A phenylalanine stands out on the helical face of the target, a four helix bundle protein, with acidic side chains around it and a patch of isoleucines nearby. The binder is a 117-residue nanobody, numbered sequentially along its chain. All structures here are predictions, and every effect on binding is computed from them rather than measured.

Target: MAARHNFRKLTIWKEGIELAKETYSTTKIFPTSETYSLTSQMQMCAVSIPSNIAEGTAKRTGKHFLQYLDNSLGSAFEWETQLIIAFEIGYVSKETFKHLERKVQSIQGMITRFIENIEKNIS

Starting nanobody: QVQLQESGGGLVQPGGSLRLSCAASGSTFRNNVVGWYRQAPGKQREPVAISDPRGRTFYAEPVKGRFTISRDNAQNKVYLQMNSLKPEDTAVYYCWLWDRRELESSWGQGTQVTVSS

Predicted structure:
């Protein structure tokens, strides 16, 4: 197995952290009726993106690393769904939605390319 | 233009079940977020069950454990299985698709679900 990655140097981890920070800022203005619903779900989902990446770097095999990267990618799609819902029901402005949508799609693309690179090295 | 057609609504007694179906033309469900919203008289449209392209699901709290969303990408359909129906579930149910490329929602015409006690 190639040397273990330092997760703090991975762009996907750094961008995941930034998305999590922006999620907390964005959800701050959601109605209090969402505190234990959409607000908490989006915050937890956003945090799981970089968390799964970091945990994956601790795994002994590329196969196990891929499992965590796939979980991170799944969380990024789940978070995008939550963002779409928030926009559709009027909690998020069009400007904020487009900004965050670009960010999450970029993160998804970067994670996908990273997965593909690891898959190439273990096949 | 995407067109969505719901079916399967109707009148049912409390505790009963219904299965809603939605077919799409002009786009596919495979790569898009899809699902169901509902609107009761005098209320705003609200999400009920949403499925993303990777198979993850989102359910509104009042329907968790009772409703199940599923999709058939090969037939380009999405379903909502509604069990243990309550009068509170009475609403017009709308099929919904988010076009990820165009960043736009598409809506069906709606199907009435009435749960009478």

In the starting model, the nanobody's CDR2 lies along the target from Asp70 to Ile85, covering that phenylalanine, Phe77. CDR3 meets target Glu80, Ile84 and Glu88 and reaches across to the stretch from Phe97 to Gln108. Each variant is made from the baseline, the best design so far.

The first edit is F58M, at a CDR2 ring that rests on target Gln41 and Ile85. Computationally, this variant binds better than the start, and it becomes the baseline. Met58 keeps target Ile85 and trades Gln41 for Thr81 and Gln82, while binder Pro53 gains target Phe77. A flexible chain may follow the helix surface more closely than a rigid ring.

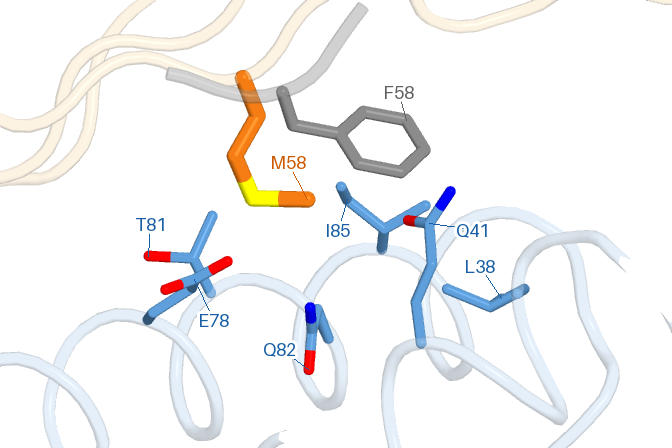
F58M near target Gln41, Thr81, Gln82 and Ile85, with the old side chain gray, the new one orange and target residues blue. Each close-up shows one of several predicted models, with close polar atoms joined by dashes; the text follows the consensus of the predictions, so the two can differ.

M58P and W96F come together, replacing that methionine and a CDR3 tryptophan lying against target Ile84 and Glu88. The variant shows greatly reduced predicted binding and is dropped. No reliable pose emerges. Proline could distort the backbone, or the smaller ring could leave a gap, but the two effects cannot be separated.

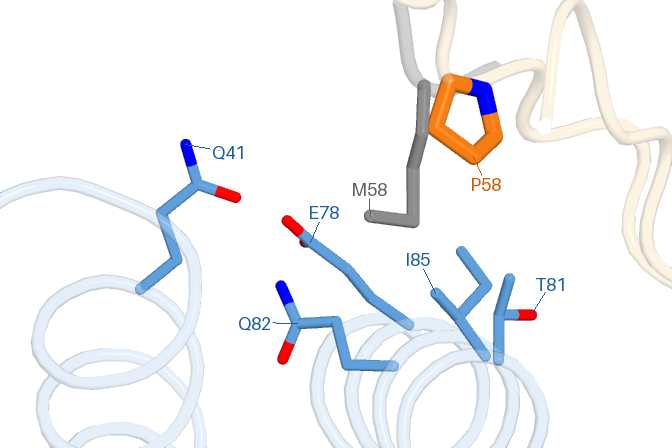
M58P, with target Gln41, Thr81, Gln82 and Ile85.

S105R changes a CDR3 serine that hydrogen bonds to target Glu88. Predicted binding is severely impaired, so the serine stays. Arginine looks like a natural partner for glutamate, yet the complex cannot be modelled with confidence. Perhaps there is too little room for so long a side chain.

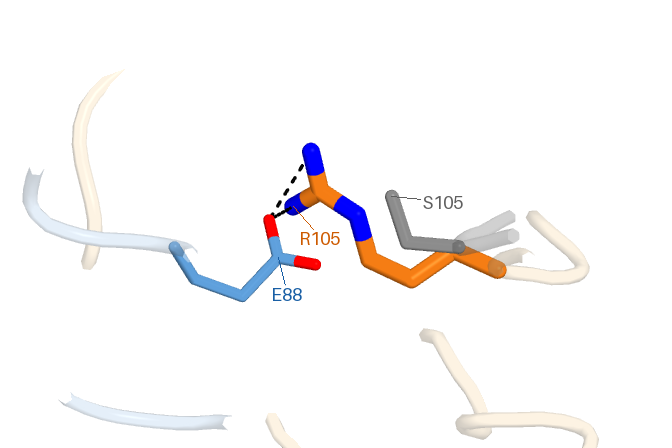
S105R beside target Glu88.

In CDR2, R54Y replaces an arginine that pairs with target Asp70 and runs along Leu73, Gly74 and Phe77. The edit makes the nanobody bind about the same in the prediction, and it is not kept. Tyr54 touches only target Phe77, which binder Pro53 now leaves. Aromatic packing may make up for the lost salt bridge.

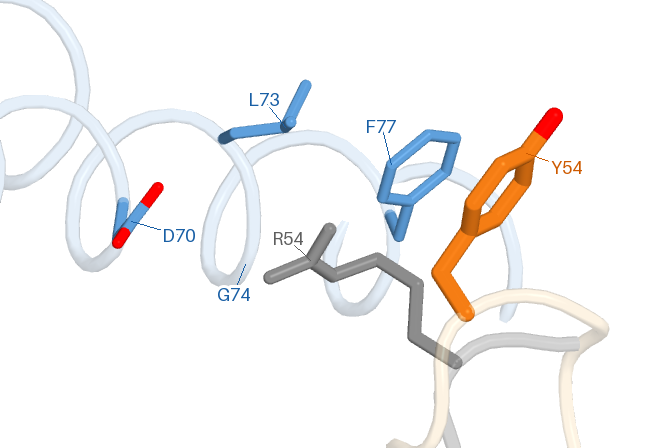
R54Y, with target Asp70, Leu73, Gly74 and Phe77.

D52E lengthens a CDR2 aspartate that only grazes target Phe77, Glu78 and Thr81. By the calculation it appears neutral, and the baseline stands. Glu52 packs against target Thr81 and hydrogen bonds to it, but binder Pro53 loses target Phe77, so gain and loss may cancel.

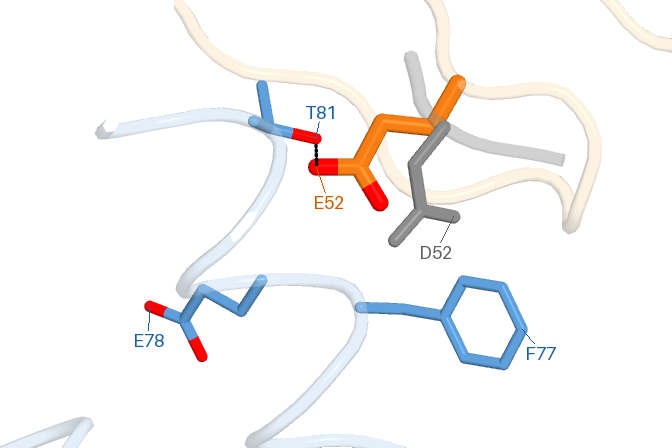
D52E among target Phe77, Glu78 and Thr81.

W98F shrinks a CDR3 ring that contacts target Ile84, Phe87, Glu88 and Phe97. Computed binding compares favorably with the baseline, and the edit is carried forward. Binder Phe98 retains just target Ile84 and Phe97. Losing contacts does not explain a gain, though the smaller, wholly nonpolar ring may sit more comfortably on this hydrophobic pair.

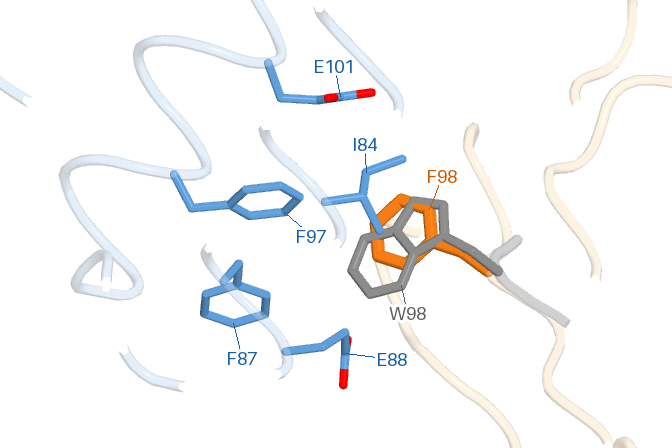
W98F, with target Ile84, Phe87, Glu88 and Phe97.

R100Y alters the CDR3 arginine that forms a salt bridge with target Glu80, a hydrogen bond with Gln108 and a backbone hydrogen bond with Gln105. This variant shows far weaker predicted binding and is set aside. There is no trustworthy pose to inspect, but tyrosine lacks the charge to pair with target Glu80 and probably disrupts the surrounding polar network.

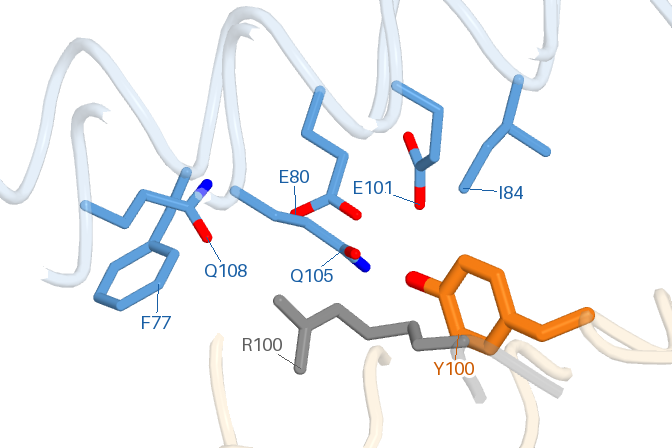
R100Y, with target Phe77, Glu80, Gln105 and Gln108.

S105L puts a hydrophobic side chain in place of the serine bonded to target Glu88. Modelled binding is impaired, and the baseline holds. Leu105 touches that glutamate but cannot replace the hydroxyl's hydrogen bond. New contacts elsewhere, including a salt bridge from binder Glu104 to target Lys98, apparently fail to repay the loss.

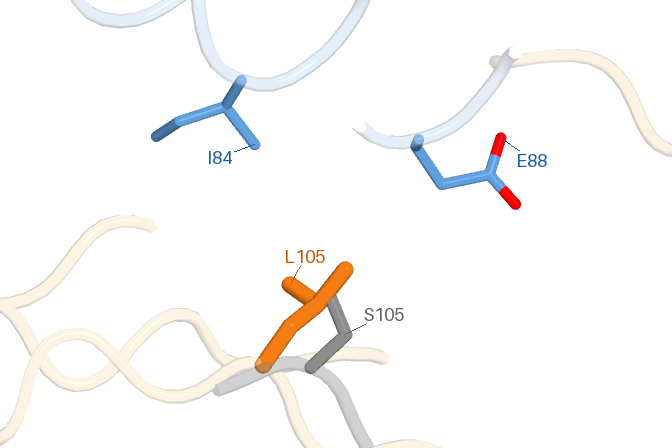
S105L beside target Glu88.

I50Y and P53Y bring two tyrosines into CDR2, where Ile50 sits on target Thr81 and Ile85, and the proline on target Phe77. Together they make the nanobody bind far worse in the prediction, and neither is kept. The rings keep the same partners and some packing is added elsewhere, but binder Arg54 loses target Asp70 and Leu73, and binder Arg100 stops packing against target Glu80. The added bulk may shift the interface, though neither edit can be blamed alone.

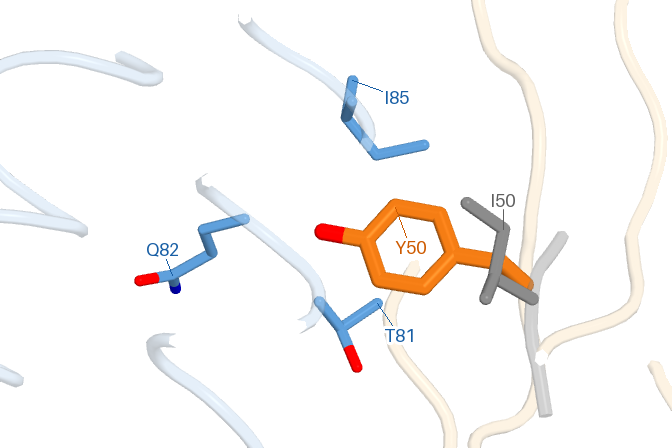
I50Y, with target Thr81, Gln82 and Ile85.

R56I replaces a CDR2 arginine that, in the current baseline, simply leans on target Gly74. It appears computationally neutral and is not adopted. Ile56 meets target Phe77 and Glu78, while binder Arg54 switches its salt bridge from target Asp70 to Glu80. The loop seems to find a different arrangement of similar worth.

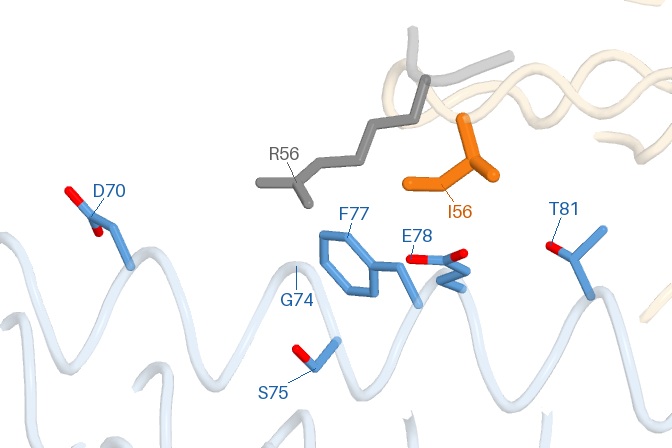
R56I near target Gly74, Phe77 and Glu78.

S105D swaps the serine hydroxyl that bonds to target Glu88 for a carboxylate. Computationally, this variant binds less well than the baseline and is discarded. Asp105 lies against the glutamate without the hydrogen bond, and repulsion between the two acids is a likely cost.

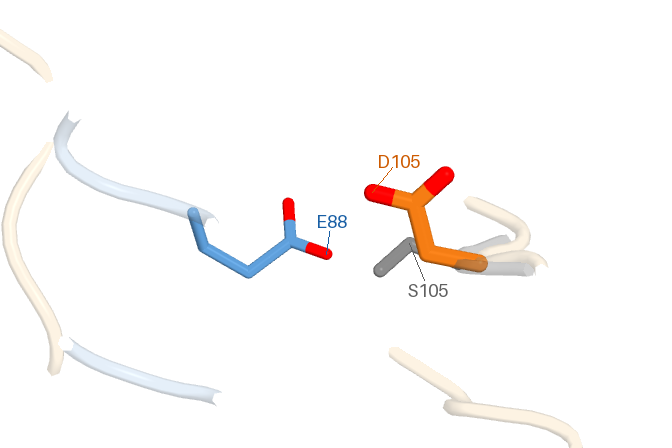
S105D beside target Glu88.

D52Q puts a longer, neutral amide where the aspartate brushes target Phe77, Glu78 and Thr81. The variant shows reduced predicted binding, so the aspartate remains. Gln52 contacts target Phe77 and hydrogen bonds to Thr81, but binder Pro53 loses its contact and binder Arg54 lets go of target Asp70 and Leu73. The local gain seems to come at the neighbors' expense.

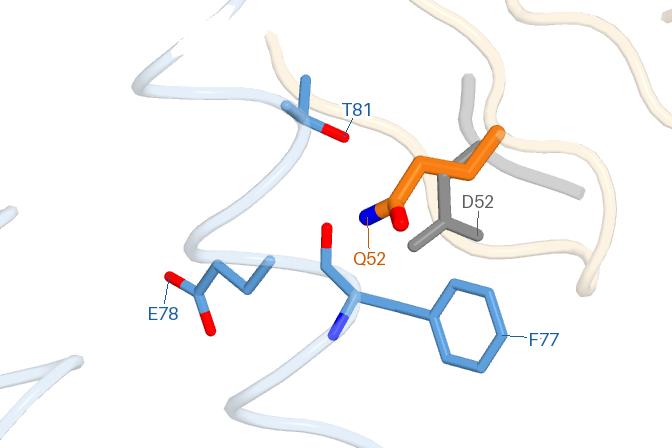
D52Q among target Phe77, Glu78 and Thr81.

L103E places an acid in CDR3, where leucine rests against target Lys98 and Glu101. Predicted binding is improved, and the edit joins the baseline. Glu103 forms a salt bridge with target Lys98 and touches Phe97. That pairing plausibly outweighs both the nearby like charge of target Glu101 and a lost contact between binder Ile50 and target Ile85.

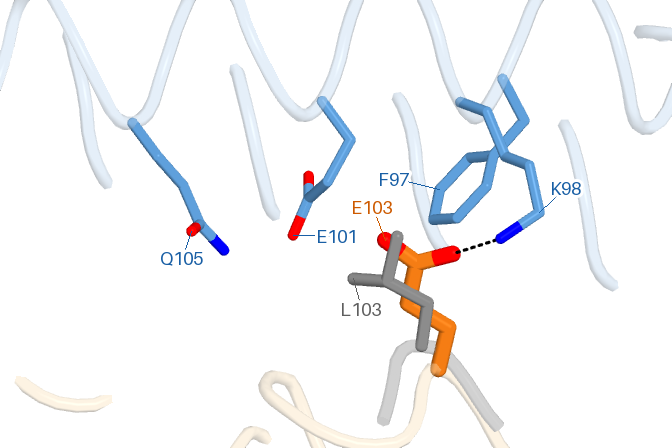
L103E, with target Phe97, Lys98 and Glu101.

D52R reverses the charge of the aspartate sitting loosely over target Phe77, Glu78 and Thr81. It makes the nanobody bind much worse in the calculation and is rejected. The model finds no convincing placement. Although the target is acidic here, arginine may simply be too large for the space.

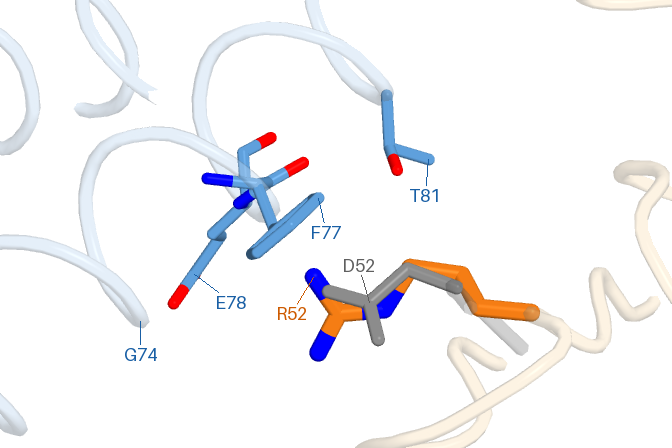
D52R, with target Gly74, Phe77, Glu78 and Thr81.

D52Y sets an aromatic ring at the same lightly engaged position, next to target Phe77. It appears to compromise predicted binding badly, leaving the baseline as it is. The pose is too uncertain to assign contacts, but crowding is again a reasonable guess.

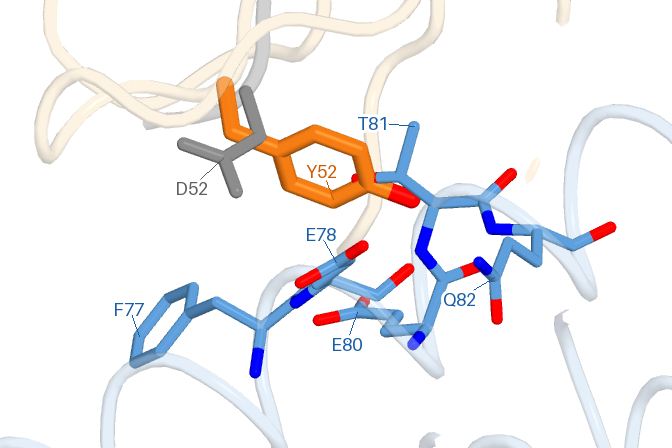
D52Y laid onto the earlier design's pose, with target Phe77, Glu78, Glu80, Thr81 and Gln82.

D52N and R56Y are made together. The aspartate skims the target around Thr81, while binder Arg56 in this baseline bonds to the backbone of target Gly74 and pairs with Glu78. Computationally, the variant binds better than the baseline, and both edits are kept. Asn52 hydrogen bonds to target Thr81 and the Phe77 backbone, and binder Tyr56 covers target Glu78 and Thr81 while bonding to Gln82. Binder Met58 gives up target Thr81 and Gln82, but binder Pro47 and Ile50 gain target Ile89 and Ile85, respectively. The new hydrogen bonds may seat CDR2 better, though neither edit earns the credit alone.

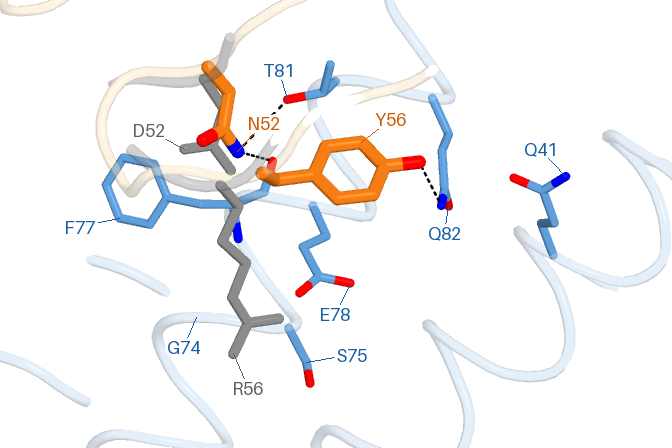
R56Y and D52N, with target Gly74, Phe77, Glu78, Thr81 and Gln82.

R100K keeps the positive charge of the arginine that engages target Phe77, Glu80, Gln105 and Gln108. The variant shows weaker predicted binding and is not retained. Lys100 makes only glancing contact with target Glu80, Glu101 and Gln105. Charge alone seems insufficient without the reach and hydrogen bonding of the guanidinium group.

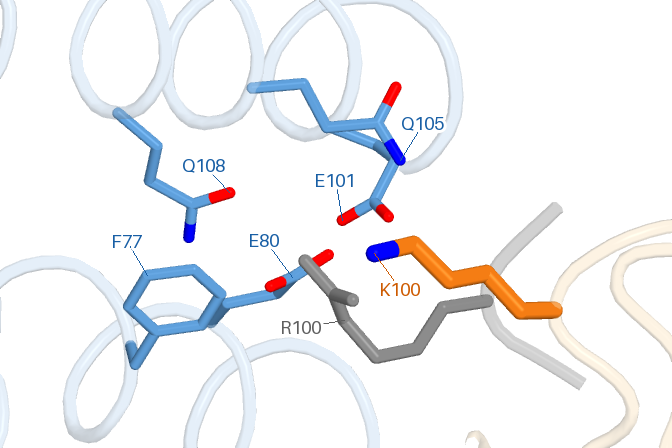
R100K, with target Phe77, Glu80, Glu101, Gln105 and Gln108.

The best design overall carries D52N, R56Y, F58M, W98F and L103E. It is predicted to bind far better than the start, with a confidently modelled interface.

Final nanobody: QVQLQESGGGLVQPGGSLRLSCAASGSTFRNNVVGWYRQAPGKQREPVAISNPRGYTMYAEPVKGRFTISRDNAQNKVYLQMNSLKPEDTAVYYCWLFDRREEESSWGQGTQVTVSS

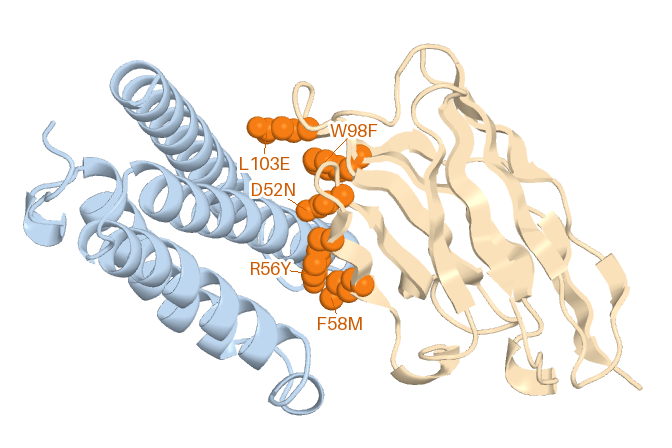
The whole final complex, with the target pale blue, the binder pale orange and side chains that differ from the start as orange spheres.

Against this target, the predictions favor hydrophobic packing bordered by closely fitted polar groups. Binder Pro47, Ile50, Trp96 and Phe98 cover the patch formed by target Ile84, Ile85, Ile89 and Phe97. Larger is not always better: phenylalanine is preferred to tryptophan at binder position 98, and methionine to phenylalanine at 58. The clearest polar preferences are arginine at 100, facing target Glu80 and Gln108, and a small hydrogen bond donor, serine, at 105, facing target Glu88.

In CDR2, the models favor Asn52 together with Tyr56, bonding to target Thr81 and Gln82, while binder position 54 accepts either arginine or tyrosine over target Phe77. In CDR3, glutamate is preferred to leucine at 103, although its salt bridge to target Lys98 is absent from the final model. The predictions argue against bulky residues or glutamine at binder position 52, against replacing Arg100 or Ser105, and against the pairs M58P with W96F and I50Y with P53Y. Acidic as this surface is, they give no support to adding arginine merely because a carboxylate is close.